# Substitutions in a minibinder against a DUF1801 protein

The starting design is a helical minibinder of 84 residues that lays its third helix against a DUF1801 domain-containing protein from Paracoccaceae. Structures here are predicted, and every statement about binding derives from them rather than from measurement.

Target sequence, possibly one domain of the protein: MSPRMPDAVAAAFAAFPDTAHARLDRARALIFALAEETGTGPLTETLKWGEPAYLTERTKSGTTIRLGLVSGAPAVLFNCQTTLVDSFRTDLPDVFQYSGNRALLLPYDPDEQALSLCLSRALTYHRGKRRI

Starting binder: SRPLAAQMRGLDAAGFRRVHKRILRQSAFDTRRARRVKKKRSVQLFLLADQLALASGRRRQRALQRQIRQVLREMDRELRRLQQ

Structure prediction before any mutation:
Amino acid sequence: MSPRMPDAVAAAFAAFPDTAHARLDRARALIFALAEETGTGPLTETLKWGEPAYLTERTKSGTTIRLGLVSGAPAVLFNCQTTLVDSFRTDLPDVFQYSGNRALLLPYDPDEQALSLCLSRALTYHRGKRRI
Amino acid sequence: SRPLAAQMRGLDAAGFRRVHKRILRQSAFDTRRARRVKKKRSVQLFLLADQLALASGRRRQRALQRQIRQVLREMDRELRRLQQ
């Protein structure tokens, strides 16, 4: 069960194109479900650069996840200074389209196990430093 | 030659990642069926490997290691079969 959005975040979600809402809402739901499963919550839900952002401020276990658009397409955005997107390209080649060192593009009907893997890596980023 | 199971004895998540890359290298052919096997098994593998990297308790770790070895064996077998 996803928490109630802060009003500012709800406004940011409402501003996304209609075609992006379902995928971004689903990604948000997965982020909160995974935080519960991994013990990385409670999350802070806020805005970063006008985009919904999810922070592990209490546990400090992960790195920030943002939800937004890349060239008009819905995407999950990661801190570009991390190894996250690099690890997705290496371990999950061709499962998603990846943009730069910061974005995973959300196709229609994404593989939710694969998406959950990527989101969990971000939420547990500092716990998983022994992954390689 | 040494069986794949023996090569995987005692590995951690990083070791399994290296075996995964070796299997991909040995099966470089690029058909639609091979791509489907590679995608499916890579997702299965890294779901388990990430859990292993974070797991506490020897019983859970050993269970995850057994599951990872099974995924890698099936991936290797399936790709070798397609290569014929």

Along binder helix 3, K39 rests against target D94 and hydrogen-bonds to its backbone. V43 meets target Q113 and A114, F46 lies against target D91, and L47 touches target Q113 and L117. Farther along, D50 forms salt bridges with target R121 and R131, while L54 sits against target T124 and R127. From binder helix 2, R17 makes a salt bridge with target D91, touches target I132 and approaches the like charge of target R121.

Each candidate is made from, and compared with, the best design so far, called the incumbent.

## F46M

The predicted effect of F46M is neutral. Methionine keeps the ring's contact with target D91 and also reaches L92. Binder H20 and K21 gain contacts with target D91 and T90, respectively, perhaps offsetting the loss of binder R17's salt bridge. The starting design remains the incumbent.

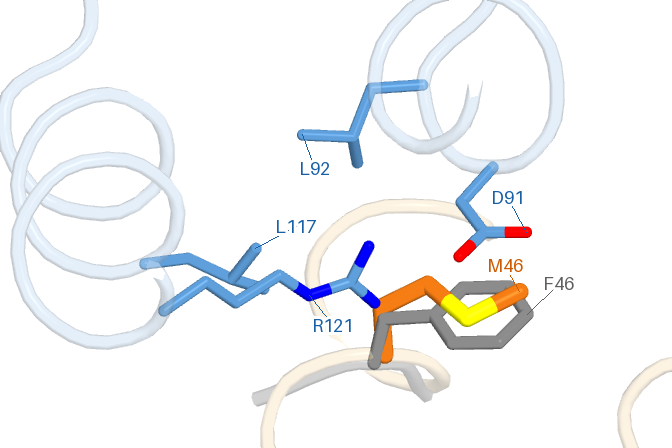
F46M beside target D91, L92, L117 and R121, with the old side chain gray, the new one orange and target residues blue. These views use one predicted model apiece and draw its polar contacts as dashes; the text follows the consensus of the predictions, so the two can differ.

## R17M + F46K

R17M + F46K has a strongly negative predicted effect. Both original side chains meet target D91, and the candidate cannot be placed reliably. Removing one charge while putting another in a hydrophobic position offers two possible causes.

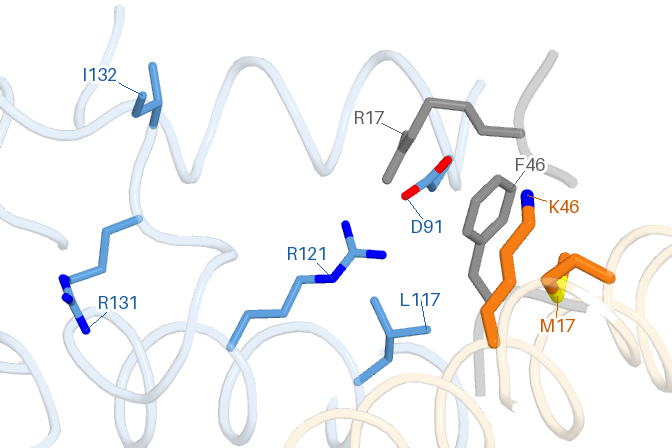
R17M and F46K with target D91, L117, R121, R131 and I132.

## R17Y + K39Y

For R17Y + K39Y, the predicted effect is strongly negative. No dependable binding arrangement emerges. Two flexible cations that faced target D91 and D94 become neutral rings, which plausibly suit this acidic patch less well.

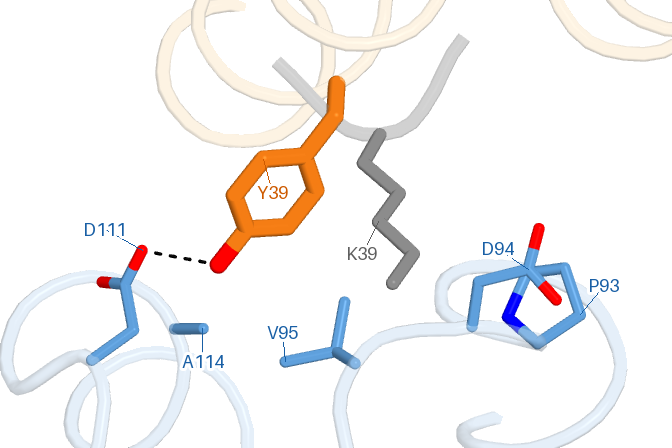
K39Y with target P93, D94, V95, D111 and A114.

## R17A + L54D

Pairing R17A with L54D is also predicted to be strongly negative, leaving the binder's placement uncertain. Alanine cannot form a salt bridge with target D91, and aspartate lacks the hydrophobic surface that leucine offered target T124 and R127. Either loss could matter.

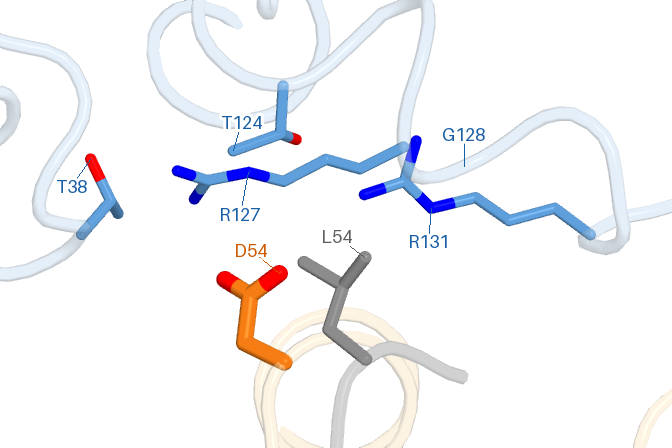
L54D, overlaid on the earlier design's pose, with target T38, T124, R127, G128 and R131.

## S42G + L54I

The predicted effect of S42G + L54I is strongly negative, with no trustworthy pose to inspect. In the incumbent, binder S42 only grazes target D91 and L92. Glycine may loosen helix 3, and isoleucine, which branches close to the backbone, may fit differently against target T124 and R127.

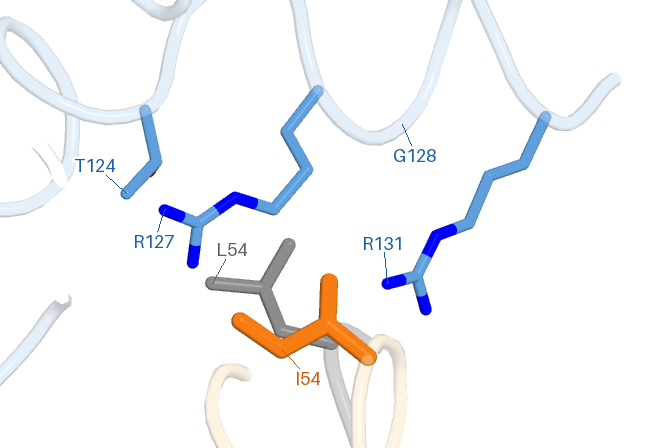
L54I with target T124, R127, G128 and R131.

## F46Y

F46Y has a negative predicted effect. Tyrosine keeps target D91 and adds L117, but the binder moves, losing its R17 salt bridge and the packing of its D50 against target R121. Since methionine is tolerated here, the polar hydroxyl may be the difficulty.

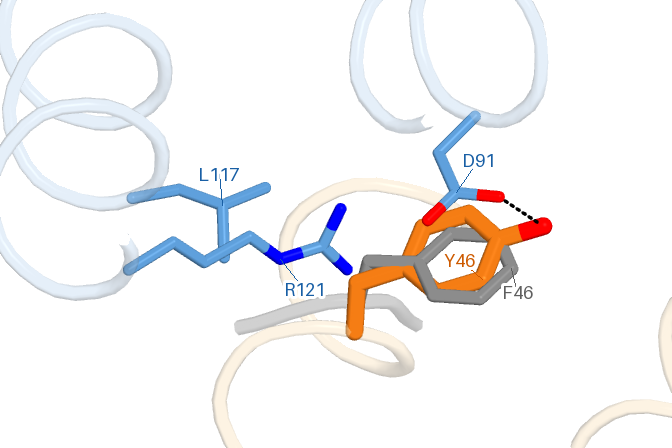
F46Y with target D91, L117 and R121.

## F46Y + L54I

With F46Y + L54I, the predicted effect is again negative. Tyrosine makes the same contacts as before, accompanied by a shift and the same losses. In addition, binder I54 holds target R127 but misses T124, and binder K39 loses its hydrogen bond to target D94.

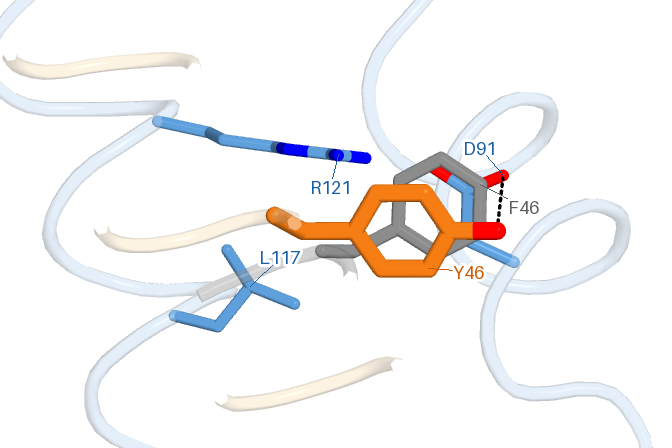
F46Y from the paired substitution, with target D91, L117 and R121.

## R17M

On its own, R17M is predicted to be strongly negative. Arginine reached target D91 and I132, whereas methionine finds no lasting partner. The binder shifts, bringing its F46 to target L117 but breaking the bond from its K39 to target D94. This isolates position 17 and suggests that a long side chain without the charged tip is insufficient.

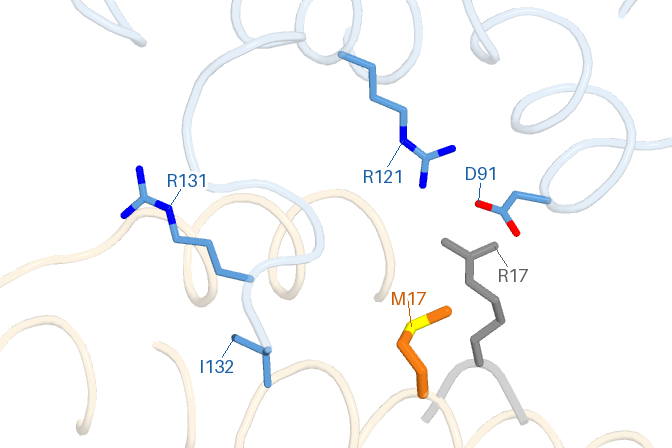
R17M with target D91, R121, R131 and I132.

## A14Y + V43T

A14Y + V43T gives a negative predicted effect. Binder position 14, in helix 2, still just brushes target I132, and T43 keeps valine's contacts with target Q113 and A114. The unchanged contacts do not explain the decline.

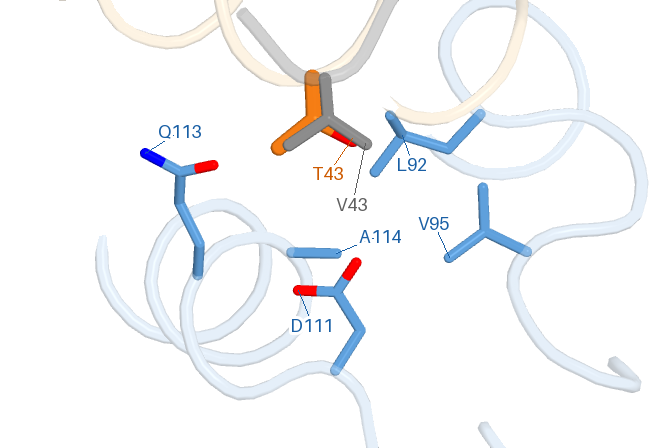
V43T with target L92, V95, D111, Q113 and A114.

## S27Y

The predicted effect of S27Y is positive, and this candidate becomes the incumbent. Neither side chain at this binder loop position touches the target consistently. The pose changes, with binder F46 gaining target L117 and binder D50 no longer nestling against target R121, so the benefit is presumably indirect.

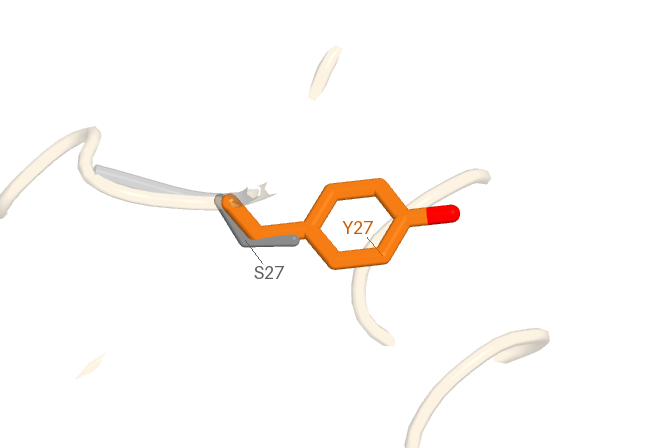
S27Y, with the old binder overlaid on the new pose and no target residue near enough to draw.

## K39R + A49L

K39R + A49L has a positive predicted effect, and both join Y27 in the incumbent. Like lysine in the preceding incumbent, arginine bonds to the backbone of target D94 and touches V95. Binder position 49 has no regular target partner before or after. Binder D50 settles back against target R121, while binder F46 leaves target L117. Neither substitution can be credited separately.

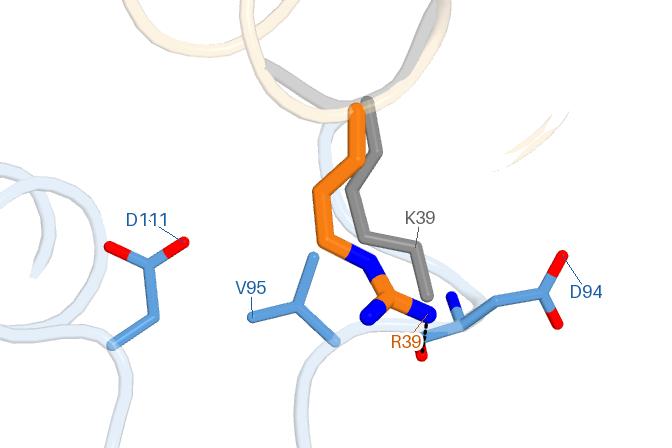
K39R with target D94, V95 and D111.

## R17H + L47N

For R17H + L47N, the prediction is strongly negative, and no reliable complex results. Histidine is shorter than arginine and mostly uncharged, probably making it a poor partner for target D91. Asparagine also puts a polar group where leucine met target Q113 and L117.

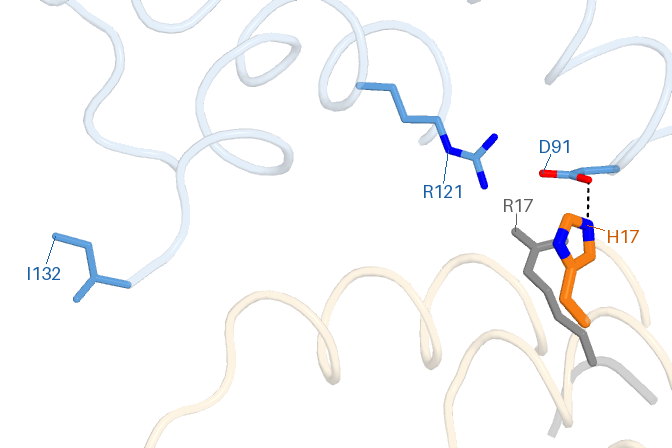
R17H with target D91, R121 and I132.

## A63Q

The predicted effect of A63Q is negligible, and it is not kept. This position in binder helix 4 makes no sustained target contact with either side chain, which may explain the tolerance.

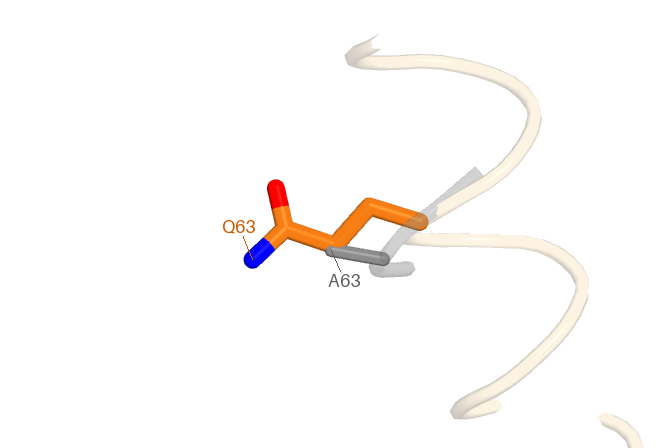
A63Q, with no target residue close enough to show.

## F46Q + L54F

Together, F46Q + L54F have a strongly negative predicted effect. Binder Q46 keeps target D91, adds L92 and hydrogen-bonds to R121, but binder F54 loses target T124 and only skims R127. As the binder moves, its V43 leaves target Q113 and A114 for V95. The new hydrogen bond apparently cannot make up for the disturbed packing.

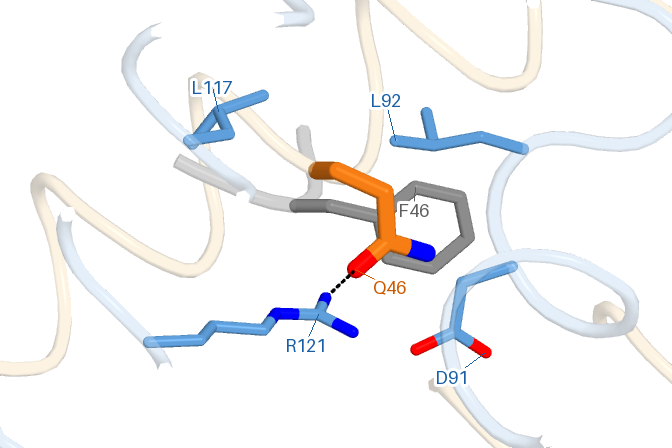
F46Q with target D91, L92, L117 and R121.

## Q61A

Q61A is predicted to be neutral, so the incumbent stands. Neither glutamine nor alanine steadily engages the target from this site in binder helix 4.

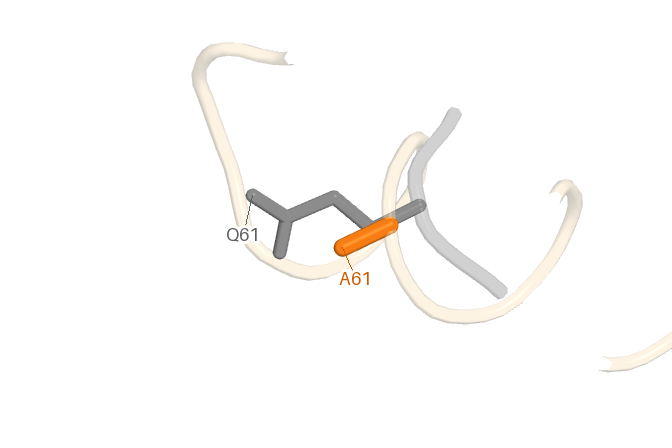
Q61A, with no target residue within drawing range.

## R39S

The predicted effect of R39S is strongly negative. Serine still touches target V95 but lacks the hydrogen bond to the D94 backbone. The pose shifts, and binder D50 and L54 lose their packing against target R121 and T124, respectively. Serine may be too short to secure this end of helix 3.

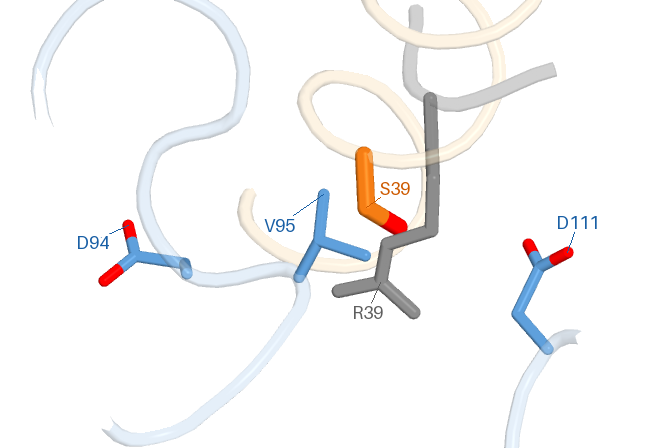
R39S with target D94, V95 and D111.

## R39Y + F46Y

R39Y + F46Y comes out strongly negative in the prediction, without a credible placement. Tyrosines replace the side chains that met target D94, V95 and D91. F46Y alone was less damaging in the starting design, which suggests that a ring at position 39 adds to the harm.

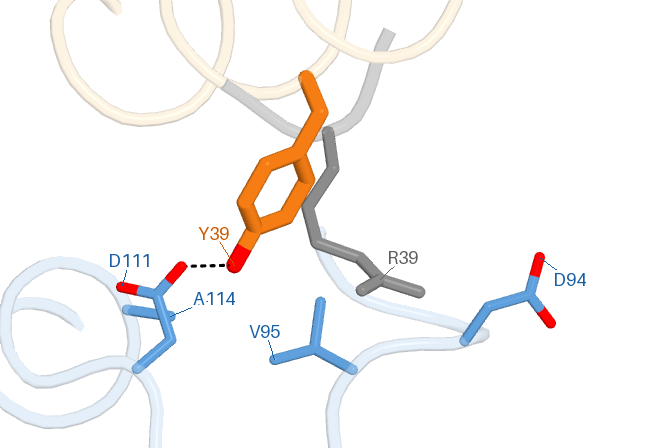
R39Y with target D94, V95, D111 and A114.

## K21H + R39K

For K21H + R39K, the predicted effect is negative. Binder position 21, in helix 2, has no persistent target contact either way. Binder K39 keeps target V95 but trades the D94 hydrogen bond for a salt bridge with target D111. Lysine may suit the site less well than arginine, although the histidine could also be responsible.

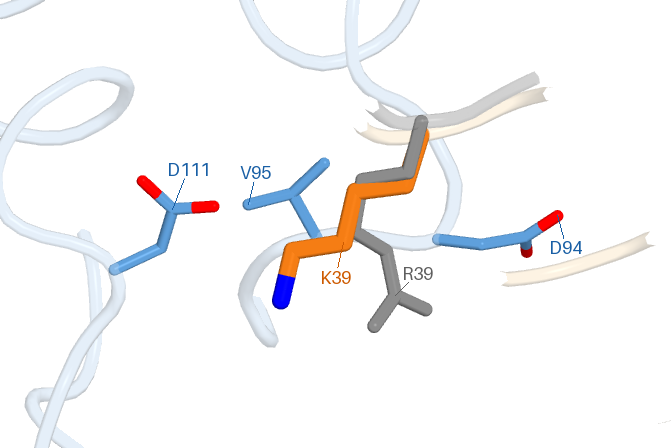
R39K with target D94, V95 and D111.

## L45F + L52V

L45F + L52V has a positive predicted effect, and both are kept. Neither position in binder helix 3 holds a target contact before or after, so their contacts do not explain the gain. Altered packing within the binder is one possibility.

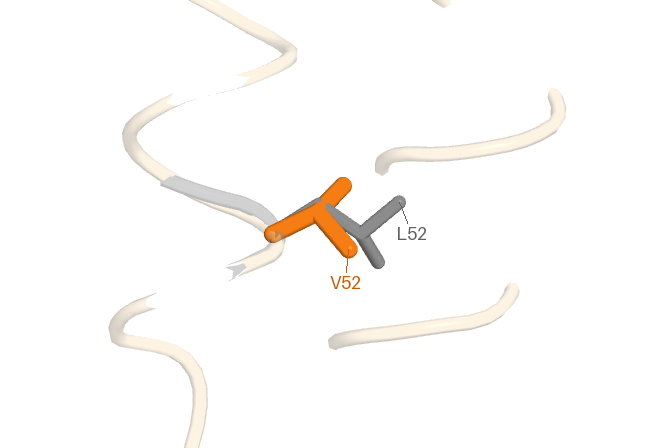
L52V, with no target residue near enough to appear.

## S27Y + K39R + L45F + A49L + L52V

The best design overall carries these five substitutions, and their combined predicted effect relative to the start is strongly positive.

Final binder: SRPLAAQMRGLDAAGFRRVHKRILRQYAFDTRRARRVKRKRSVQFFLLLDQVALASGRRRQRALQRQIRQVLREMDRELRRLQQ

Its interface is modelled with confidence. Of the substituted residues, only R39 consistently touches the target, now resting against V95 and forming a salt bridge with D111. The hydrogen bond to target D94 therefore appears dispensable.

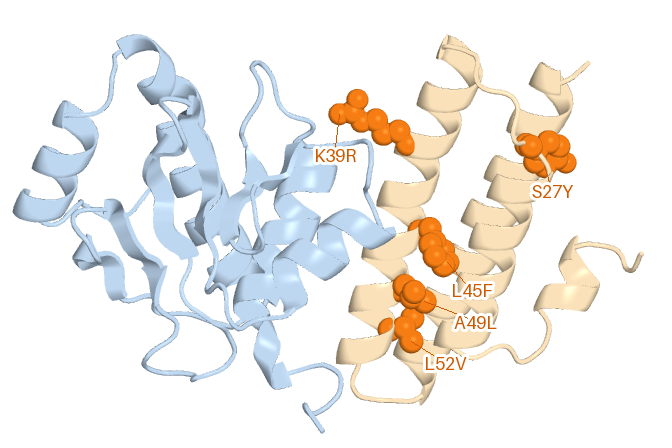
The whole final complex, with the target pale blue, the binder pale orange and side chains that differ from the start as orange spheres.

## What this target wants from a binder

The predictions favor long, positively charged side chains facing the target's acidic groups: arginine at binder position 17 for target D91, and at 39 for the region around target D94, V95 and D111. Methionine at 17 and serine at 39 are each very costly alone.

Along helix 3, they favor a hydrophobic face: V43 against target Q113 and A114, phenylalanine or methionine at 46 beside target D91, L47 against target Q113 and L117, and L54 against target T124 and R127. Binder D50 supplies a negative charge for target R121, though no candidate tests its replacement.

The predictions disfavor tyrosine at 46. They also argue against other polar residues on the hydrophobic face, glycine at 42 and replacements for L54, although that evidence comes only from paired substitutions. Overall, they favor preserving the chemistry of the contact face while exploring nearby positions that do not touch the target.